# Mutating a nanobody against a ribonuclease P protein

The target is the protein component of ribonuclease P, the tRNA-processing enzyme, from an unclassified Candidatus Melainabacteria organism.

Target sequence: MLPKAERLKEKSLFNIAFNTGKRKKQRLNSSLLSLYYLFKKDINRLTRSGFKLLYPKVAFIVGIRVDKKANKRNLIKRRMRAAYKMLKKELVTQNENSTGVFIWIANPGIKEATFQQIRQTMSVLISKIAGSGGSFSRT

Starting nanobody: QVQLQESGGGLVQPGGSLRLSCAASGSTISKYNAGWYRQAPGKQREPVAISGTEGNADYAEPVKGRFTISRDNAQNKVYLQMNSLKPEDTAVYYCWLFNIRTLRGSWGQGTQVTVSS

This is the structural model for those sequences.
Amino acid sequence: MLPKAERLKEKSLFNIAFNTGKRKKQRLNSSLLSLYYLFKKDINRLTRSGFKLLYPKVAFIVGIRVDKKANKRNLIKRRMRAAYKMLKKELVTQNENSTGVFIWIANPGIKEATFQQIRQTMSVLISKIAGSGGSFSRT
Amino acid sequence: QVQLQESGGGLVQPGGSLRLSCAASGSTISKYNAGWYRQAPGKQREPVAISGTEGNADYAEPVKGRFTISRDNAQNKVYLQMNSLKPEDTAVYYCWLFNIRTLRGSWGQGTQVTVSS
Repeated sequence: MLPKAERLKEKSLFNIAFNTGKRKKQRLNSSLLSLYYLFKKDINRLTRSGFKLLYPKVAFIVGIRVDKKANKRNLIKRRMRAAYKMLKKELVTQNENSTGVFIWIANPGIKEATFQQIRQTMSVLISKIAGSGGSFSRT
Repeated sequence: QVQLQESGGGLVQPGGSLRLSCAASGSTISKYNAGWYRQAPGKQREPVAISGTEGNADYAEPVKGRFTISRDNAQNKVYLQMNSLKPEDTAVYYCWLFNIRTLRGSWGQGTQVTVSS
């Protein structure tokens, strides 16, 4: 389970991140997962009123295209959340530049993926954001 | 601190091949996600290929099927095999290591790849 402070509950933040990802192509794709992302500084610029983002907020989406059965979709979502939680536990530092909104969307390939493959895909996609000058980027 | 040095760039004709190499020192590459980025004149640096610690790789769409990222943990090196090169592949190529635990990345100094007739 993720702490309440890290769950993306705000519909307006979800919509801003999702629409910005579509419009500005701030999304990453793989056969297992897609990731839509929006960092705190972009959120502040786009909203002008400023959301208080002390922690990353995340959502996990598994659509009917992945599996028609709700119990199977819920299982996939739990595996995605567990993989993210395990990856987050490996973090030894946090800073304000890593704060933002992250939407993880399952793609059909995830049905045949192992837990390790899901975790490694998340790791690679996070790395890709950081290397592209996102909030995780450092030299 | 990990230190990175690229090599293997150069001038090549369209259709040719190059193999870029990235030597790491100061830490082992086995605990890092590894990648190659490129920057063409007047453009932002863009990802080309990224390898997870367990060998999974992600490629930018323009290079899929032509480029292959690999690693040699014993020699502490990361490679980018570049086949069927096109003029639009012309750029400075940067090696990049990213520690997912610390959210810290390290860049090499870059190596020039020029694809021209």

The site follows a target helix from Q116 to S132, and takes in L87 and E90 on another helix along with loop residues such as L91, V92 and F136. Numbering is sequential along each chain, with no antibody scheme.

None of these binders has been made or assayed, so all structures and binding effects are predictions. Each variant is built on, and compared with, the incumbent, the best design so far.

## 1. I100->F + G105->E

Q: What is the expected outcome of I100->F + G105->E?

A: Binding is likely much impaired, so the starting design stays. In the binder's CDR3, I100 rests against target L87 and I126, while G105 grazes target T139. The variant cannot be placed reliably, and the old contacts do not explain the loss.

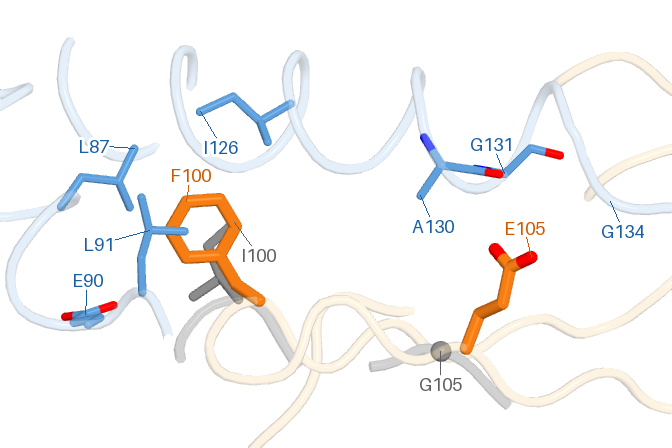
I100->F + G105->E near target L87, I126 and G131, with old side chains gray, new ones orange and target residues blue. Dashes in these pictures mark polar contacts in a single prediction; the text counts only contacts that most of the models share.

## 2. T53->I + E54->D

Q: Is T53->I + E54->D predicted to make a stronger binder?

A: No, a weaker one. In CDR2, T53 brushes target Q120 and E54 lies against it. The new binding mode is uncertain. Aspartate keeps the charge but may lack the reach, though isoleucine could also be responsible.

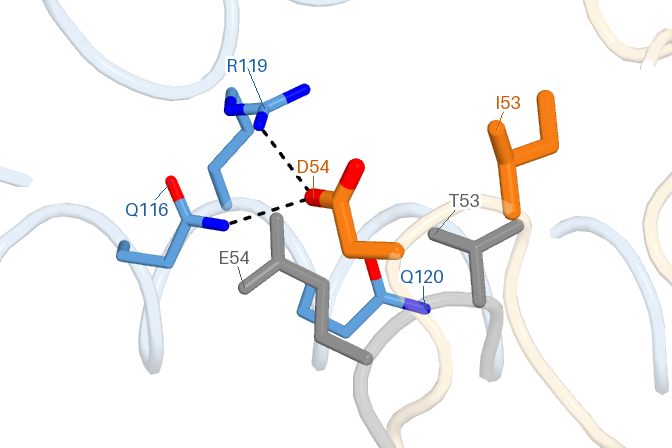
T53->I + E54->D beside target Q116, R119 and Q120.

## 3. T53->P + D58->Q

Q: T53->P + D58->Q: keep or toss?

A: Toss; predicted binding worsens sharply, and no dependable complex emerges. Neutral glutamine cannot reproduce the salt bridge from CDR2's D58 to target K128, and proline may distort the loop beside target Q120.

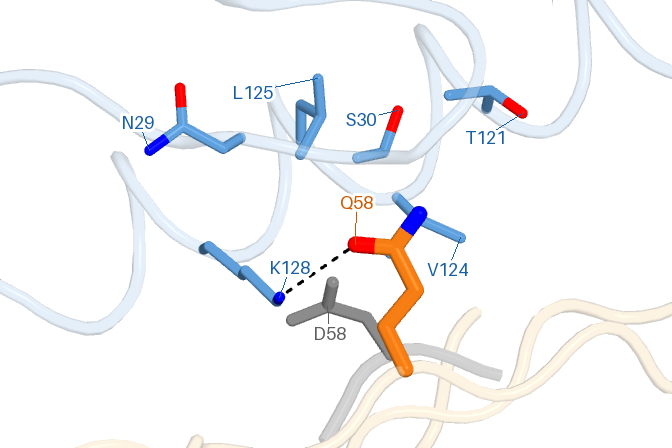
D58->Q with target V124, L125 and K128.

## 4. F98->L + R101->N

Q: Does binding get worse or better with F98->L + R101->N?

A: Much worse, the prediction says. In CDR3, F98 covers target S127 and A130, while R101 leans on target E90 and forms a backbone-to-backbone hydrogen bond with target V92. The new contacts are unclear, but leucine may cover those small helix residues less well than a flat ring.

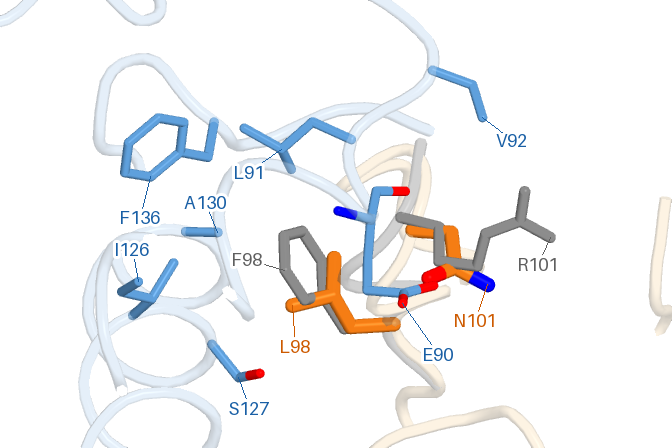
F98->L + R101->N laid onto the incumbent's pose, near target E90, V92, S127 and A130.

## 5. N33->T + L103->F

Q: Would binding suffer with N33->T + L103->F?

A: Yes, it is expected to. CDR1's N33 hydrogen-bonds to target S123 and S127, and CDR3's L103 nestles against target L91 and F136. Threonine may fall short of those bonds, or phenylalanine may crowd its neighbors; no trustworthy structure settles which.

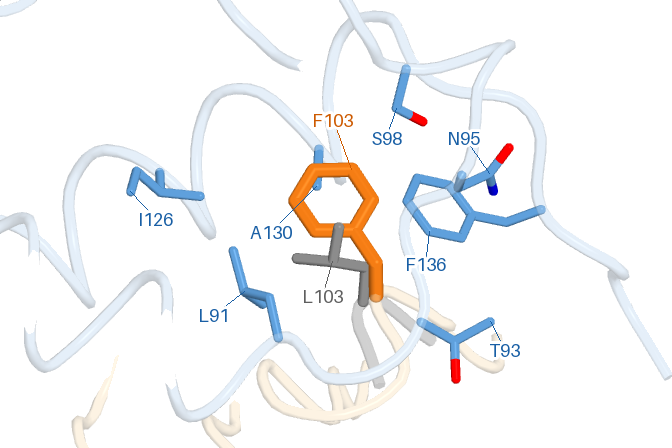
L103->F among target L91, I126 and F136.

## 6. N56->V + G105->E

Q: Does N56->V + G105->E give better affinity than the incumbent has?

A: Yes, predicted affinity is better, and this variant becomes the incumbent. In CDR2, N56 touches target Q120, whereas V56 fits against both Q117 and Q120. The binder's E54 also gains a backbone hydrogen bond to Q120. In CDR3, E105 skims target A130, G131 and S137 through T139, where glycine grazes only T139. Compact, nonpolar valine may seat CDR2 better on the glutamines' carbon stems, but neither mutation is tested alone.

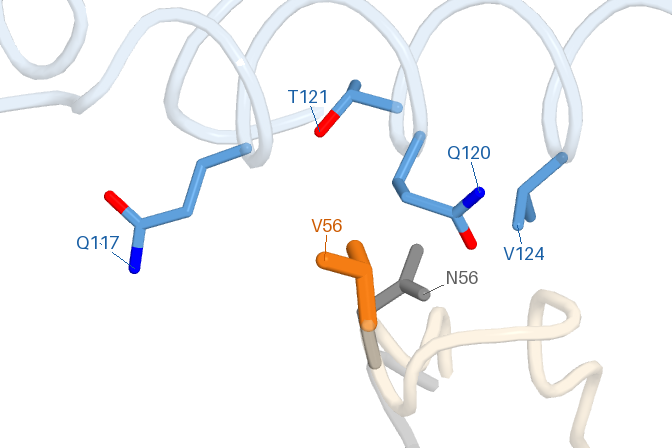
N56->V beside target Q117, Q120 and T121.

## 7. F98->Q + R101->K

Q: How is F98->Q + R101->K expected to compare with the incumbent?

A: Binding is likely far poorer, with no reliable fit to the target. Glutamine replaces the ring over target S127 and A130 with a flexible polar group. Lysine preserves the charge at binder position 101, so that charge alone appears insufficient.

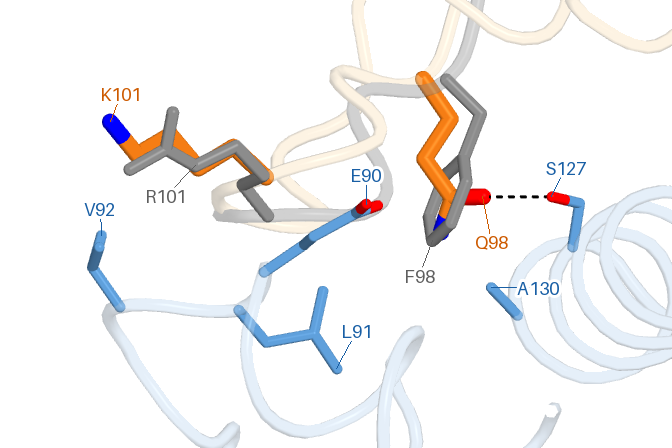
F98->Q + R101->K near target E90, V92, S127 and A130.

## 8. E54->K + L103->P

Q: Is the E54->K + L103->P variant a stronger binder?

A: No, it is predicted to be far weaker, and its placement is unresolved. The incumbent's E54 forms a salt bridge with target R119 and hydrogen-bonds to target Q116 and Q120. Lysine could repel R119, while proline could bend CDR3 and forfeit L103's contact with target F136.

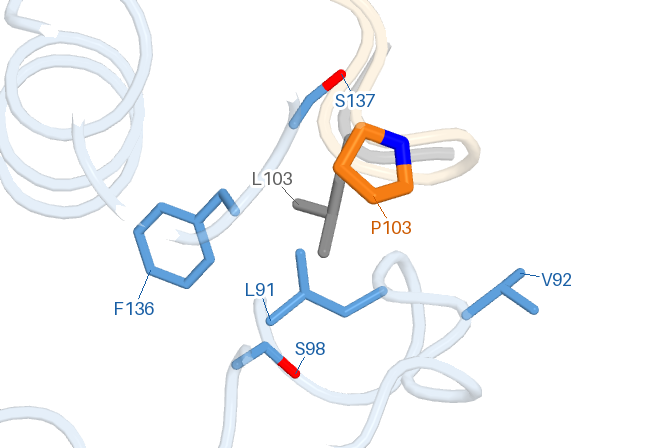
L103->P laid onto the incumbent's pose, near target L91 and F136.

## 9. N99->Y + I100->F

Q: N99->Y + I100->F: keep or toss?

A: Keep; modelled binding improves, making this the incumbent. In CDR3, I100 contacts target L91 and I126, and the larger F100 adds L87 and S123, plausibly filling this mostly hydrophobic patch better. Binder position 99 has no lasting target contact before or after, although tyrosine could act indirectly.

CDR2 shifts too: G55 and V56 gain backbone hydrogen bonds to target Q120, T53 loses one, and E54 lets go of target Q116. F100 and E105, unfavorable together in variant 1, now coexist, suggesting that their effect depends on the surrounding sequence.

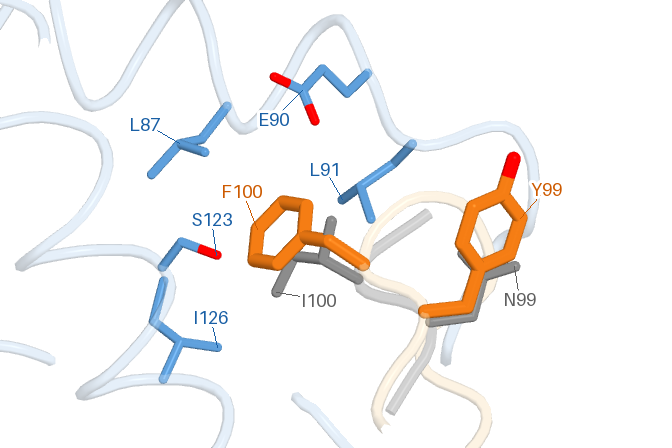
N99->Y + I100->F with target L87, L91, S123 and I126.

## 10. G52->S + E54->G

Q: Which way does binding move with G52->S + E54->G?

A: It is predicted to get much worse, with no convincing bound arrangement. Glycine removes the E54 side chain that engages target R119 and Q120. Serine adds bulk where G52 lightly meets target Q120 and V124, possibly displacing CDR2.

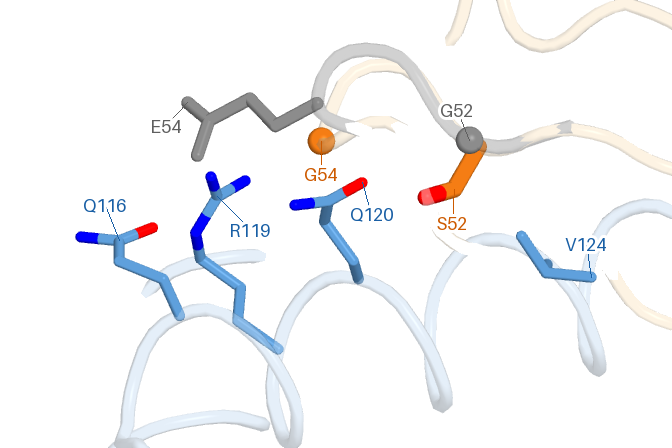
G52->S + E54->G laid onto the incumbent's pose, near target R119, Q120 and V124.

## 11. E54->S + R101->N

Q: If E54->S + R101->N were made, would binding suffer?

A: Yes, heavily, in the prediction. The binder's S54 hydrogen-bonds to target Q116 but lacks the salt bridge to R119. N101 retains the backbone pairing with target V92 and adds a bond to the backbone of target E90. Elsewhere, binder G55 and V56 lose their bonds to target Q120 as T53 regains one, and F100 slips off target S123. The new bonds apparently do not repay these losses.

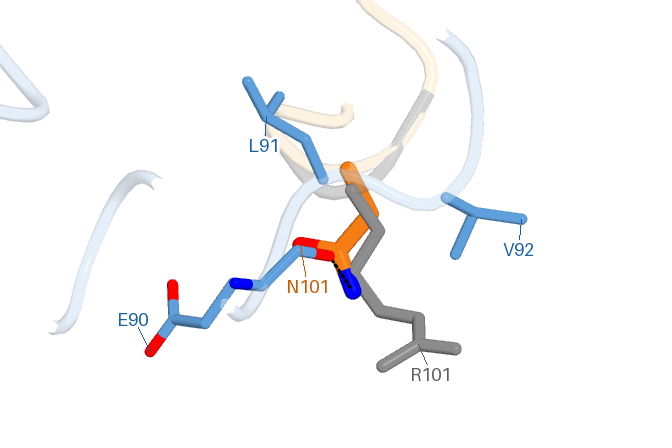
R101->N beside target E90, L91 and V92.

## 12. E54->G + F100->Y

Q: Does E54->G + F100->Y improve on the incumbent's affinity?

A: No, computed affinity is far poorer, and the bound geometry is uncertain. Glycine again removes the charge facing target R119, while tyrosine brings a hydroxyl toward target L87, L91 and I126. Burying it may be costly, but this pairing cannot show that.

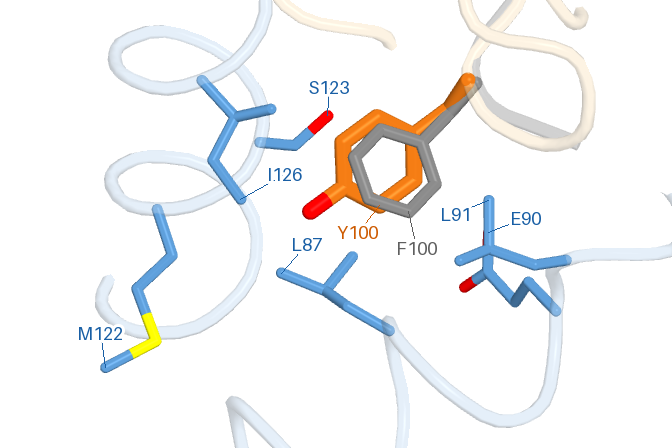
F100->Y laid onto the incumbent's pose, among target L87, L91 and I126.

## 13. I50->D + V56->I

Q: What binding outcome is expected from I50->D + V56->I?

A: Likely a severe loss, with no credible docking. CDR2's I50 sits against target V124 and K128, and aspartate would put a charge beside the nonpolar valine. Isoleucine at binder position 56 is a milder change, though it might crowd target Q117 and Q120.

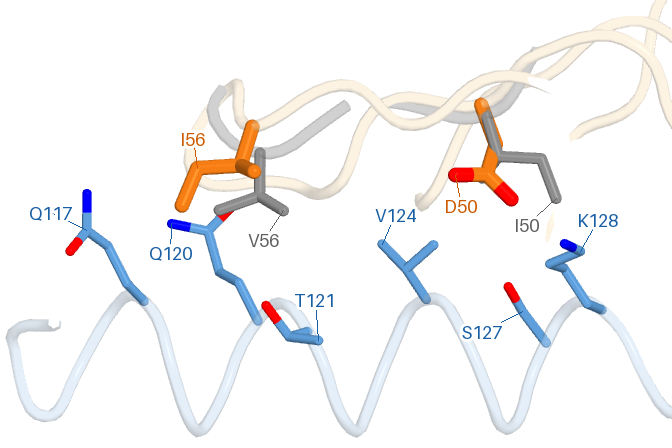
I50->D + V56->I laid onto the incumbent's pose, near target Q117, Q120, V124 and K128.

## 14. V56->E + F98->L

Q: Does V56->E + F98->L make a stronger binder?

A: No, it is modelled as much weaker, and its contacts cannot be assigned. Glutamate introduces charge where V56 meets target Q117 and Q120, and leucine removes the ring over target S127 and A130. Losing that ring is a plausible thread linking this result to variants 4 and 7.

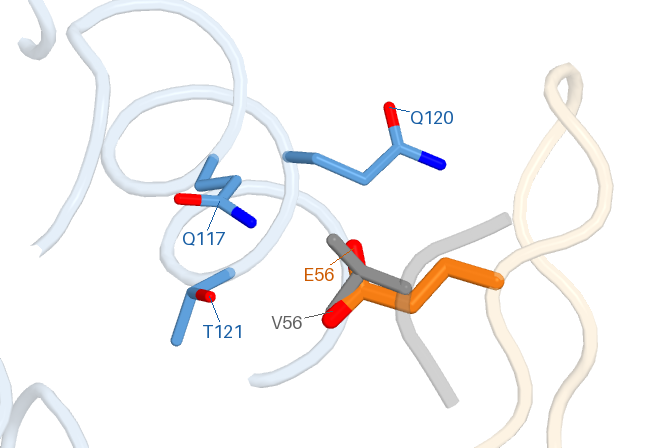
V56->E beside target Q117, Q120 and T121.

## 15. G52->T + T102->I

Q: G52->T + T102->I: keep or toss?

A: Toss; predicted binding worsens. T52 turns glycine's light touch on target Q120 into packing and a hydrogen bond. However, binder E54 and G55 lose their backbone bonds to Q120, and N33 loses its bond to the backbone of target S123. CDR3 position 102 stays peripheral, just reaching target V92. One added bond may be disrupting a better network.

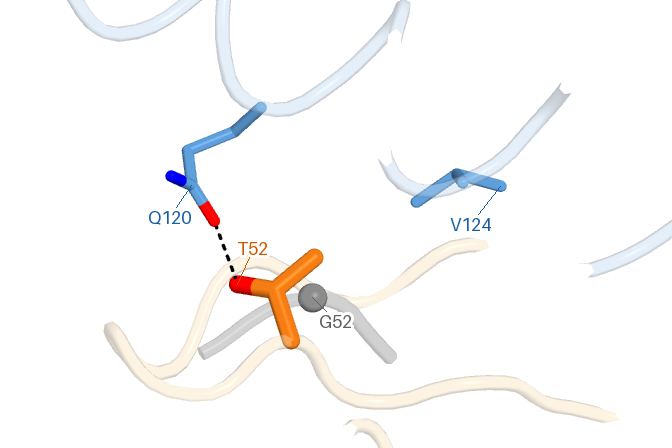
G52->T with target Q120 and V124.

## 16. E54->H + W96->L

Q: Is binding better or worse with E54->H + W96->L?

A: Far worse, by prediction, with no settled position on the target. Histidine lacks the negative charge that pairs with target R119, and leucine offers less surface than CDR3's W96 spreads over target S127 and G131. Either could account for the drop.

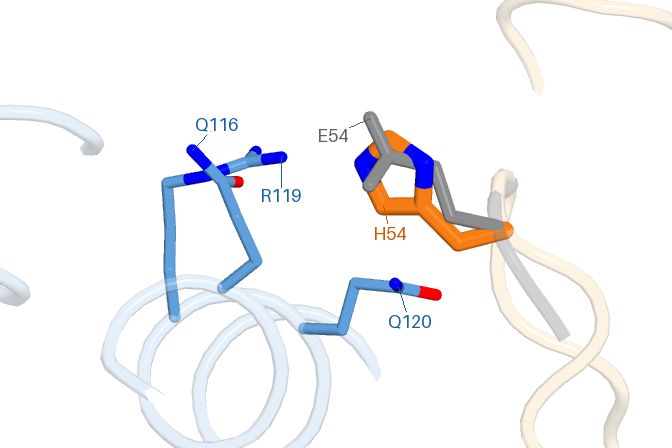
E54->H laid onto the incumbent's pose, near target Q116, R119 and Q120.

## 17. N33->P + E105->R

Q: Would N33->P + E105->R hurt binding?

A: Yes, a large loss is predicted, and the complex is poorly defined. Proline cannot supply N33's hydrogen bonds to target S123 and may reshape CDR1. E105 only skims target A130 and G131, but reversing its charge could also matter.

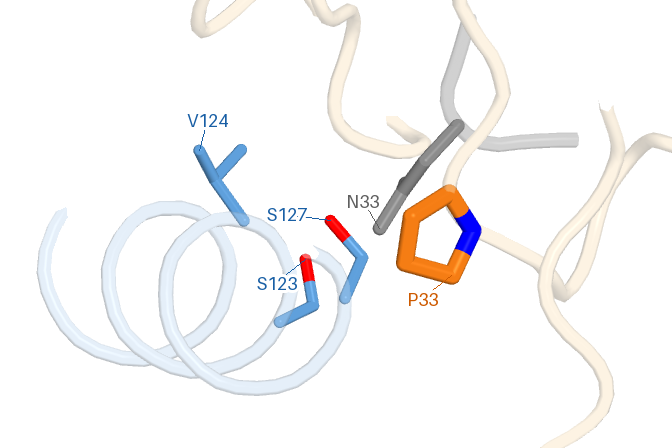
N33->P beside target S123, V124 and S127.

## The resulting design and what the target wants

The best design is variant 9, carrying N56->V + N99->Y + I100->F + G105->E. It is predicted to bind far better than the start, with moderate confidence in its modelled interface.

Final sequence: QVQLQESGGGLVQPGGSLRLSCAASGSTISKYNAGWYRQAPGKQREPVAISGTEGVADYAEPVKGRFTISRDNAQNKVYLQMNSLKPEDTAVYYCWLFYFRTLRESWGQGTQVTVSS

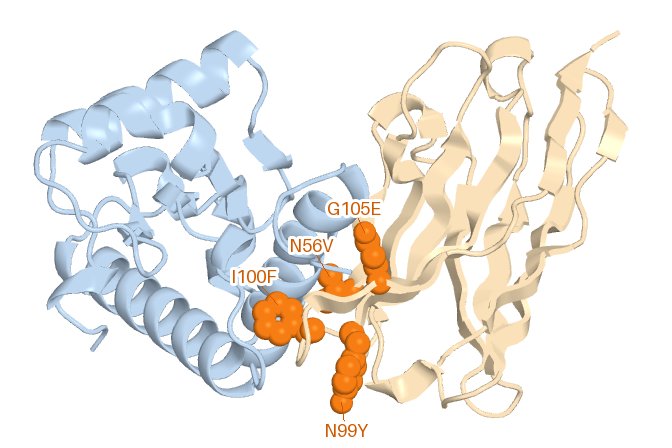
The whole final complex, with the target pale blue, the binder pale orange and side chains that differ from the start as orange spheres.

Because mutations come in pairs, preferences at single positions are inferences. In CDR3, the predictions favor broad nonpolar surfaces: F100 against target L87, L91 and I126, L103 against target L91 and F136, and aromatic W96 and F98 over the target's small S127, A130 and G131. The binder's R101 pairs its backbone with target V92, while framework Y37, P47 and W107 add packing around target K128 and G131.

In CDR2, they favor glutamate at 54 facing target R119, aspartate at 58 facing target K128, and nonpolar I50 and V56 along the helix. Glycine at 52 appears to leave room for the loop's backbone to bond with target Q120. CDR1's N33 supplies a polar partner for target S123.

The predictions argue against removing those acids or rings, adding charge at binder positions 50 or 56, enlarging position 52, and putting proline into the contacting loops.